User: What is the target?

Advisor: It is a DUF2783 domain-containing protein from Rhizobium, possibly just one domain of it.

User: Here are the sequences.

Target: MTKAIPNSTKAPLEDHEVALCQRVLHRLSEKEAMDAGDLDDLACLVLHLYQDGVRSEAALEYLLTPVPKLA

Starting design, a 93-residue minibinder: PEALAEAAAEAEAVREMRQILKRRPIAAEYKNLSNEELKRLAEELYERYGSKDKVDRLMYKRFMRRYESQKPKNDPTAPPILLLLIDHLLRRQ

Structure prediction before any mutation:
């Protein structure tokens, strides 16, 4: 199943860029239980931020890692 | 070690968001607002433009939670995470 980053109409991503976004998505999915629809939404967001200019794997993970709510 | 990694990731994210915002004219327009004013603006724009889109809702929730989880900063500049969120929501209209 290629539940990878959705296709963008901007400049096509190179293979290493796709791999980076897939690693980020995989790591985020390990931190939070998500169904296929939630994963699609998250993948779109990762790609959107990457295309917007957030290029660092660490930065993408930081911005999108769920922050626990306080009790 | 986890605290150092998170601080480095935060610094990298801030650096990249500020580079993006240098290219976005609305960041200059809103840079003088207080953090509270920026938060209120983001909330209003989300309700108006972003609340019906699943991806926008996800971005809003993650960015706002991250912003609210941050410790007080002595940075004189507007928080880039709010500015980038505002920029995104304004482009939705």

Where does the binder sit?

Advisor: It covers a helical face of the target that includes the nonpolar L42, L45, L49, Y62 and L63, bordered by the acidic E32, D41 and D52. Binder helices 1, 4 and 5 make most of the contacts. All structures and binding outcomes here are predictions from a modeled interface, not measurements. Each trial is compared with the reference, the best design so far.

User: Trial 1 makes E10R in helix 1, with K54R, F63L and R65A in helix 4. What happens?

Advisor: Predicted binding is stronger, and all four swaps carry forward into the new reference. Binder R54 adds a salt bridge to target D41, which the lysine only rested against. R10 keeps the contact with target Y62. The binder's new L63 still meets the target's L63 but gives up target L49. A65 stays against target V67 and leaves target K69, perhaps relieving a pairing of positive charges. No single swap can take the credit.

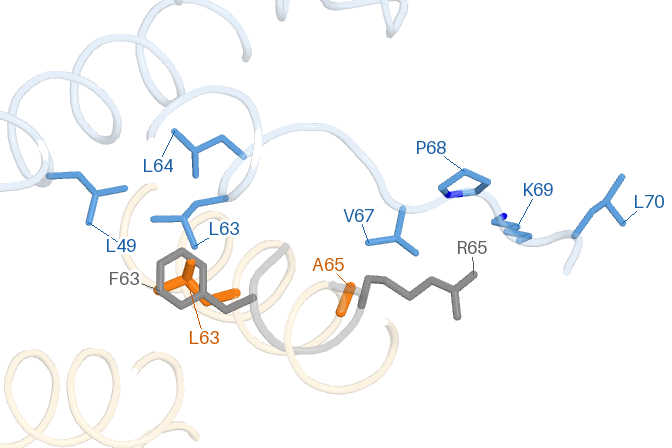
Binder swaps R65A and F63L near target L49, L63, V67 and K69, with old side chains gray, new ones orange and target residues blue. Throughout, dashed lines are the polar contacts of just the one model drawn; a bond that most other predictions lack is treated as absent in the text.

User: Trial 2 is S69A, in helix 4. How does it fare?

Advisor: It is predicted to be tolerated, with no real change, so the reference stays. Serine and alanine both touch target V67, suggesting that the hydroxyl adds little beside this nonpolar side chain.

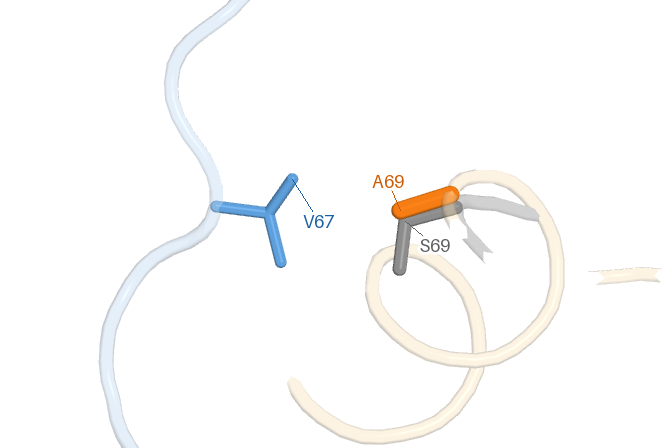
Binder swap S69A beside target V67.

User: What about L33K, in a loop, for trial 3?

Advisor: Predicted binding is about the same, and the swap is not kept. Neither side chain has a lasting contact with the target, which probably explains the indifference. Binder I20 loses touch with target V54 at no evident cost.

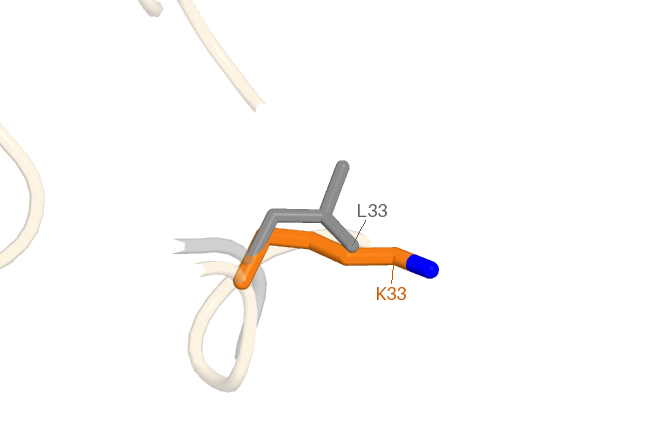
Binder swap L33K, with no target residue near enough to draw.

User: Trial 4 combines M17L, N35L, K52S and V55L. What is the result?

Advisor: The set is predicted to be damaging and is dropped. Binder positions 35 and 52 make no stable target contact, and L17 meets target L63 as methionine did, though binder A13 loses that contact. Binder V55 lies against target D41, C44 and L45, whereas leucine leaves D41 and reaches H48. The longer side chain may fit less well, but this trial cannot isolate it.

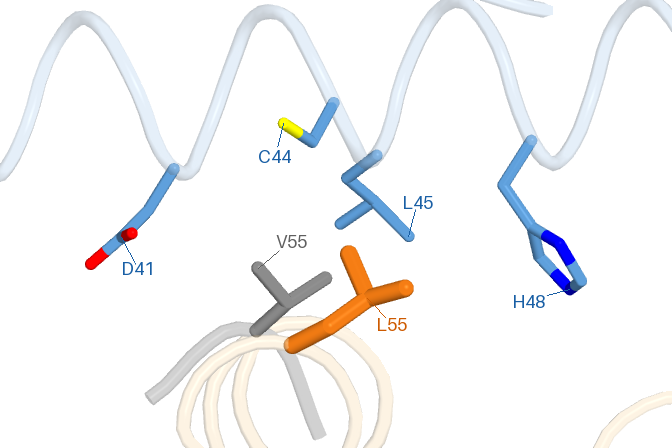
Binder swap V55L among target D41, C44, L45 and H48.

User: And trial 5, with R10D, E16N, V55W and R66F?

Advisor: Predicted binding is far weaker, so the reference stands. The variant has no reliable placement on the target, leaving no new contacts to read. In the reference, binder R10 and R66 touch target Y62, E16 and R66 hydrogen bond to target backbone, and V55 sits against a target helix. Tryptophan may be too bulky there, and phenylalanine cannot replace arginine's side-chain hydrogen bonds, but the cause is unresolved.

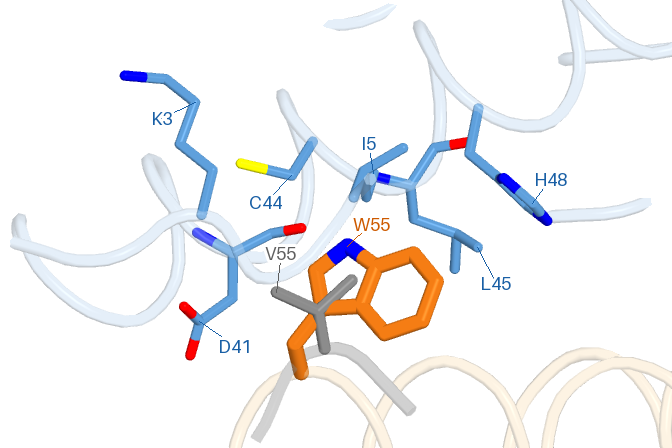
Binder swap V55W with target D41, C44, L45 and H48.

User: Trial 6 brings E6D, R24H, L58F and R62E. How does that compare?

Advisor: These are predicted to be severely damaging together, and none is kept. Binder R62 forms a salt bridge with target E32 and a hydrogen bond to the backbone of target L64. Glutamate loses both and touches only target L45. H24 gives up the salt bridge to target D52, and the shorter D6 only grazes target Y62. F58 keeps leucine's neighbors, target D41, L42 and L45. Losing two charge pairs on an acidic surface is a plausible explanation.

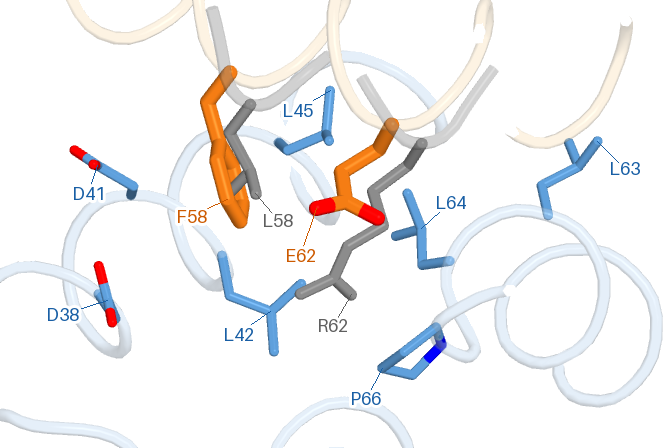
Binder swaps L58F and R62E near target D41, L42, L45 and L64.

User: Trial 7 tries E6L alone, in helix 1. What follows?

Advisor: Predicted binding is essentially unchanged, as is the reference. Leucine lies against target Y62 just as glutamate does, so this contact apparently needs no charge. Binder R54 picks up a salt bridge to target D38, without a clear benefit.

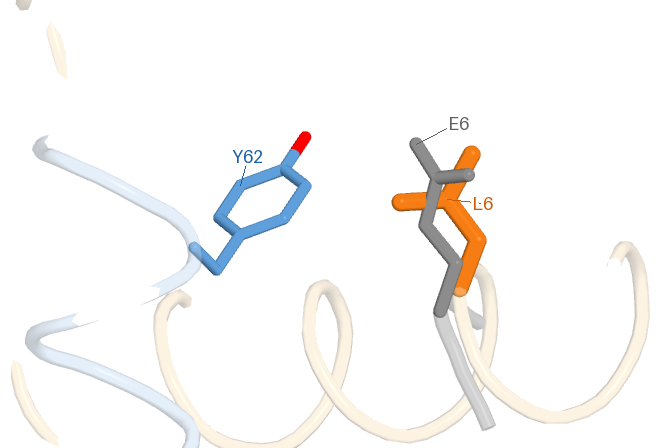
Binder swap E6L beside target Y62.

User: What do E16Q, M17L, R23K and S51G do in trial 8?

Advisor: The group is predicted to be tolerated but brings no gain, so it is set aside. Binder Q16 keeps glutamate's hydrogen bonds to the backbone of target R55 and S56, as an amide can, while losing contact with target V54. L17 still meets target L63. K23 loses only a faint contact with target D52, and position 51 has none either way. M17L therefore looks less likely to explain trial 4.

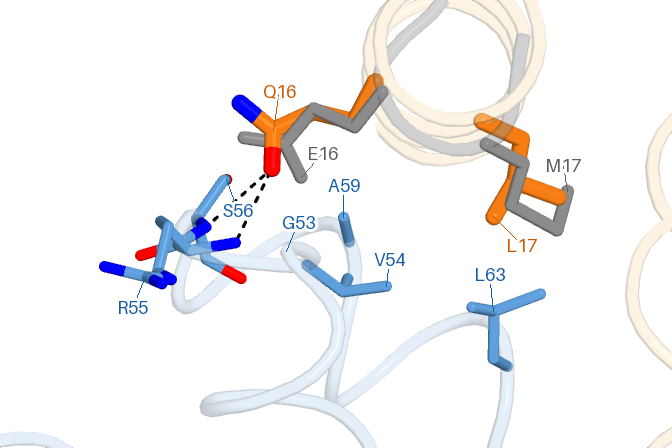
Binder swaps E16Q and M17L near target V54, R55, S56 and L63.

User: Trial 9 is A28E, in helix 2. What is the prediction?

Advisor: It is predicted to be neutral, and the reference holds. Neither residue engages the target, so the added charge is probably too distant to matter.

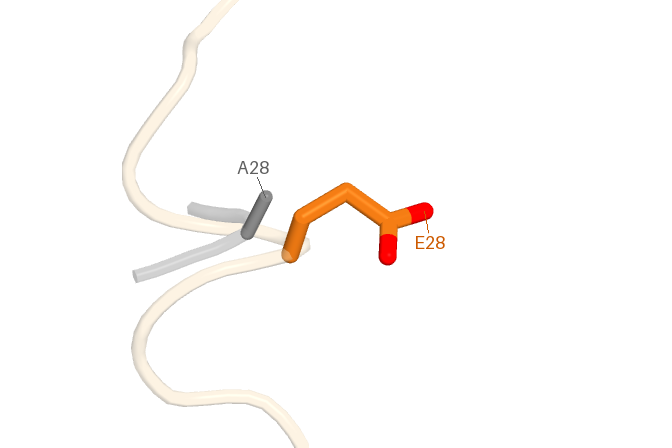
Binder swap A28E, with no target residue within drawing range.

User: And V55E, in helix 4, for trial 10?

Advisor: Predicted binding is much weaker, and valine stays. Glutamate still touches target C44 and L45 and even hydrogen bonds to target H48, but it leaves target D41. Placing a carboxylate against a nonpolar patch, near an acidic residue, likely costs more than that bond returns. This swap comes alone, so it shows that binder position 55 is sensitive.

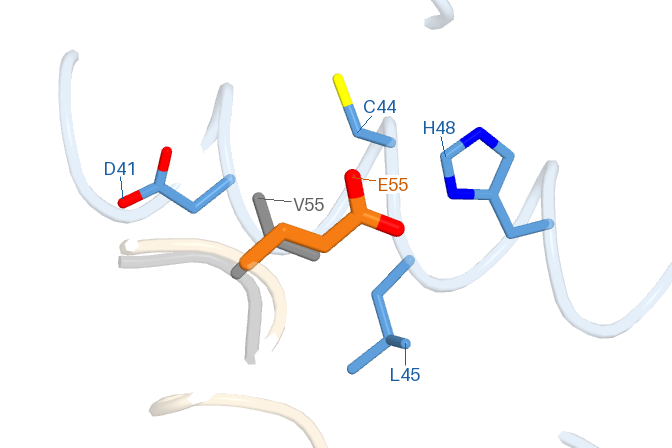
Binder swap V55E among target D41, C44, L45 and H48.

User: Trial 11 makes R91L, in helix 5. How does it do?

Advisor: The swap is predicted to be tolerated, with no advantage, and is not adopted. Arginine's salt bridge to target D52 disappears, and leucine finds no regular partner. That bridge seems dispensable, perhaps because binder R24 also pairs with D52.

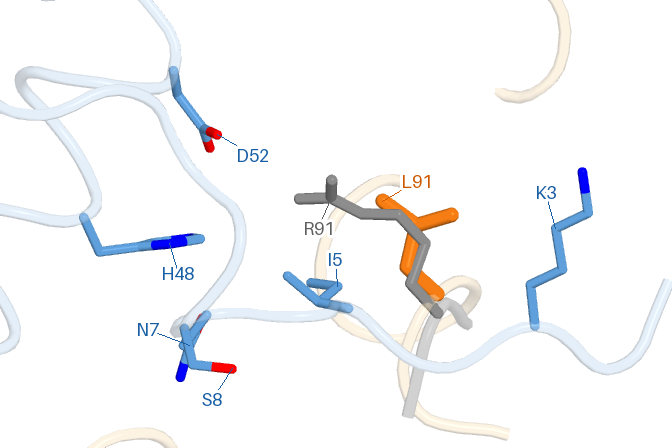
Binder swap R91L with target H48 and D52.

User: Trial 12 has R10E, R54H, R62D and Q70H. What comes of it?

Advisor: Predicted binding is far weaker, so all four are discarded. Binder D62 still touches target L64 but loses the hydrogen bond to its backbone and the salt bridge to target E32. H54 trades the salt bridge with target D41 for a hydrogen bond. E10 and H70 keep their contacts with target Y62, while binder R24 loses its bridge to target D52. As in trial 6, removing positive charge from an acidic site is the likely problem, though no swap is isolated.

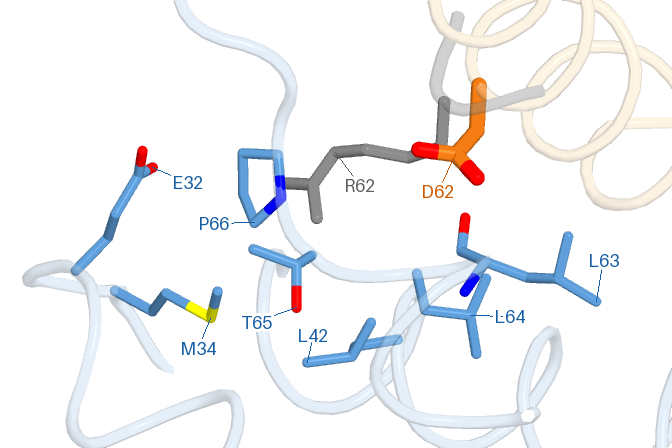
Binder swap R62D near target E32, L64 and P66.

User: What about trial 13, with E12L, E16Q, V55I and R66A?

Advisor: The combination is predicted to be damaging, and the reference remains. Binder L12 cannot keep glutamate's hydrogen bond to target S56, and Q16 bonds to the backbone of target R55 but no longer S56. I55 loses target L45. A66 gives up hydrogen bonds to the backbone of target Y62 and T65, and merely brushes target L63. These losses may add up, although E16Q is also part of the tolerated set in trial 8.

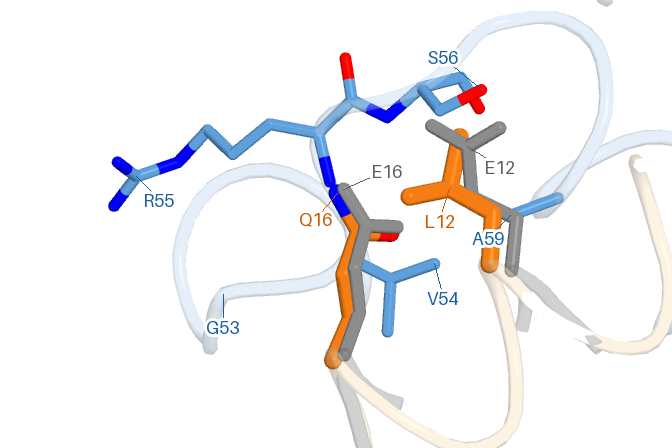
Binder swaps E16Q and E12L near target V54, R55 and S56.

User: Trial 14 is E16I by itself. What happens?

Advisor: Predicted binding holds about level, so glutamate is retained. Isoleucine loses the hydrogen bonds to the backbone of target R55 and S56 but still rests against target V54 and S56. Either those bonds contribute little or nonpolar contact makes up for them.

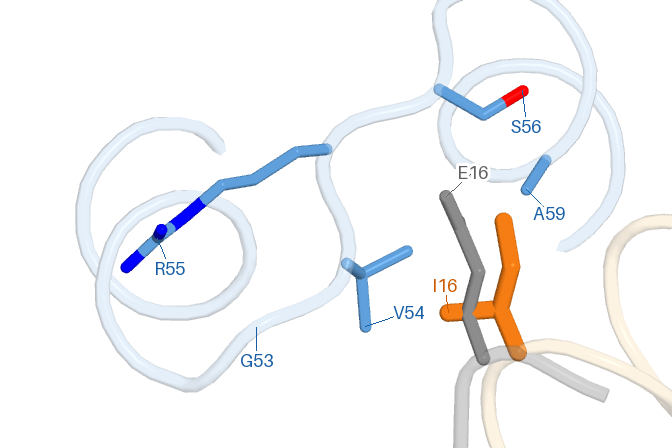
Binder swap E16I beside target V54, R55 and S56.

User: Trial 15 combines R10H, S69T, I81R and L84Q. What is the outcome?

Advisor: They are predicted to be highly damaging and are not carried forward. The variant's position on the target is too uncertain to assign contacts. In the reference, binder R10 meets target Y62, S69 meets target V67, I81 meets target L63, and L84 skims target L49 and D52. Arginine at 81 would put a charge against a leucine, and glutamine at 84 would remove more nonpolar surface. Both are suspects, but neither is isolated.

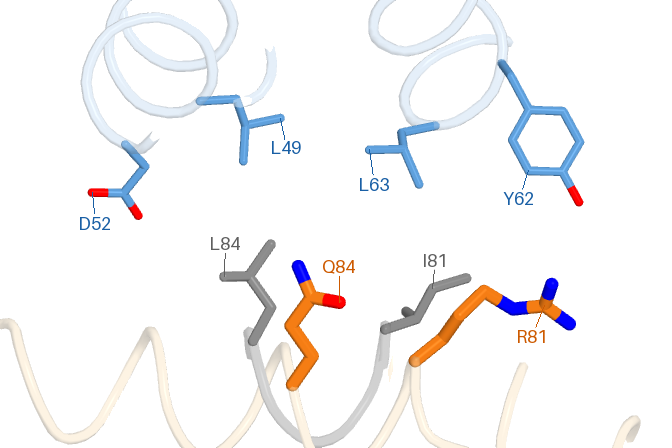
Binder swaps I81R and L84Q, laid onto the reference's pose, near target L49, D52, Y62 and L63.

User: How does M17Y, in helix 1, fare in trial 16?

Advisor: Predicted binding is much weaker, so methionine stays. Tyrosine fails to keep the contact with target L63, and binder A13 loses it too. Binder R24 loses its salt bridge to target D52, while binder H88 moves its hydrogen bond from target H48 to D52. Since leucine keeps the L63 contact, the ring is probably too bulky for this spot and shifts the interface.

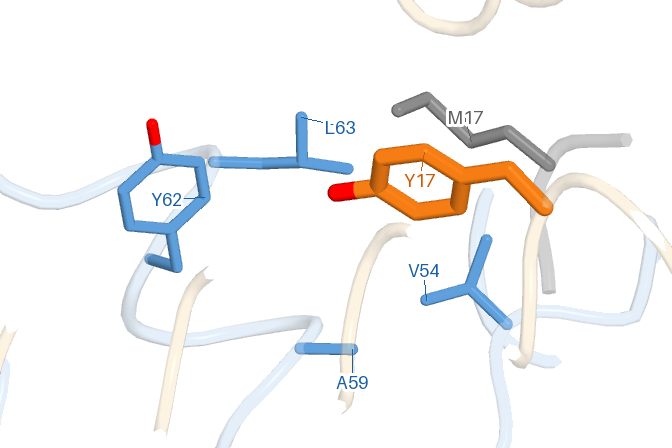
Binder swap M17Y near target V54, A59, Y62 and L63.

User: And L84Y, in helix 5, for trial 17?

Advisor: It is predicted to be advantageous and becomes the reference. Leucine scarcely reaches target L49 and D52, whereas tyrosine lies against both and hydrogen bonds to target H48 and D52. Its ring appears to fill spare room while its hydroxyl finds polar partners. Elsewhere, binder R23 bonds to the backbone of target D52 and binder R54 pairs with target D38, while binder R91 loses its bridge to D52.

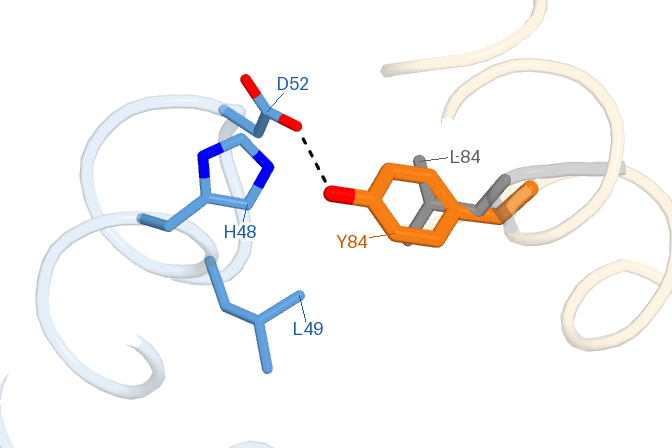
Binder swap L84Y beside target H48, L49 and D52.

User: Which design is best overall?

Advisor: The one from trial 17, which carries E10R, K54R, F63L, R65A and L84Y. Its predicted binding is stronger than that of the starting design, and its interface is modeled with confidence.

Final design: PEALAEAAARAEAVREMRQILKRRPIAAEYKNLSNEELKRLAEELYERYGSKDRVDRLMYKRLMARYESQKPKNDPTAPPILLYLIDHLLRRQ

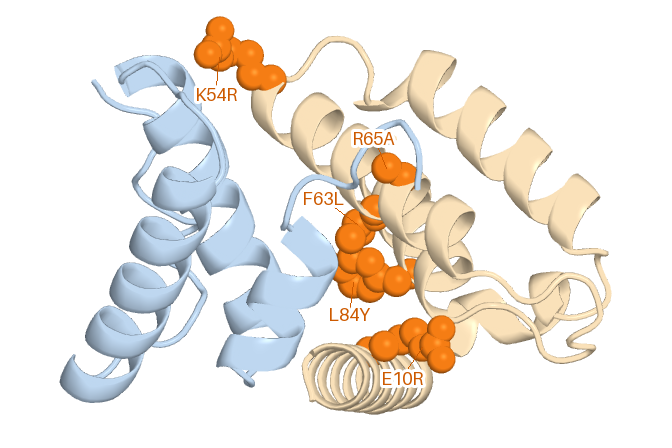
The whole final complex, with the target pale blue, the binder pale orange and side chains that differ from the start as orange spheres.

User: What does this target want from a binder?

Advisor: The predictions favor a closely fitted nonpolar center. That means valine at binder position 55 against target C44 and L45, with L58 alongside, and aliphatic side chains at binder 17, 63 and 81 around target L63. They also favor tyrosine at binder 84, covering target L49 and bonding to H48 and D52.

Around that center, they favor arginines at binder 24, 54 and 62 facing target D52, D41 and E32, and at 66 for backbone hydrogen bonds, though this evidence comes from grouped swaps. Binder positions 6, 16, 69 and 91 accept the single swaps tried, as do 28 and 33 away from the interface.

The clearest things to avoid are glutamate at binder 55 and tyrosine at binder 17. Less certainly, the predictions also disfavor larger side chains at 55, acids at 62 and charge at 81.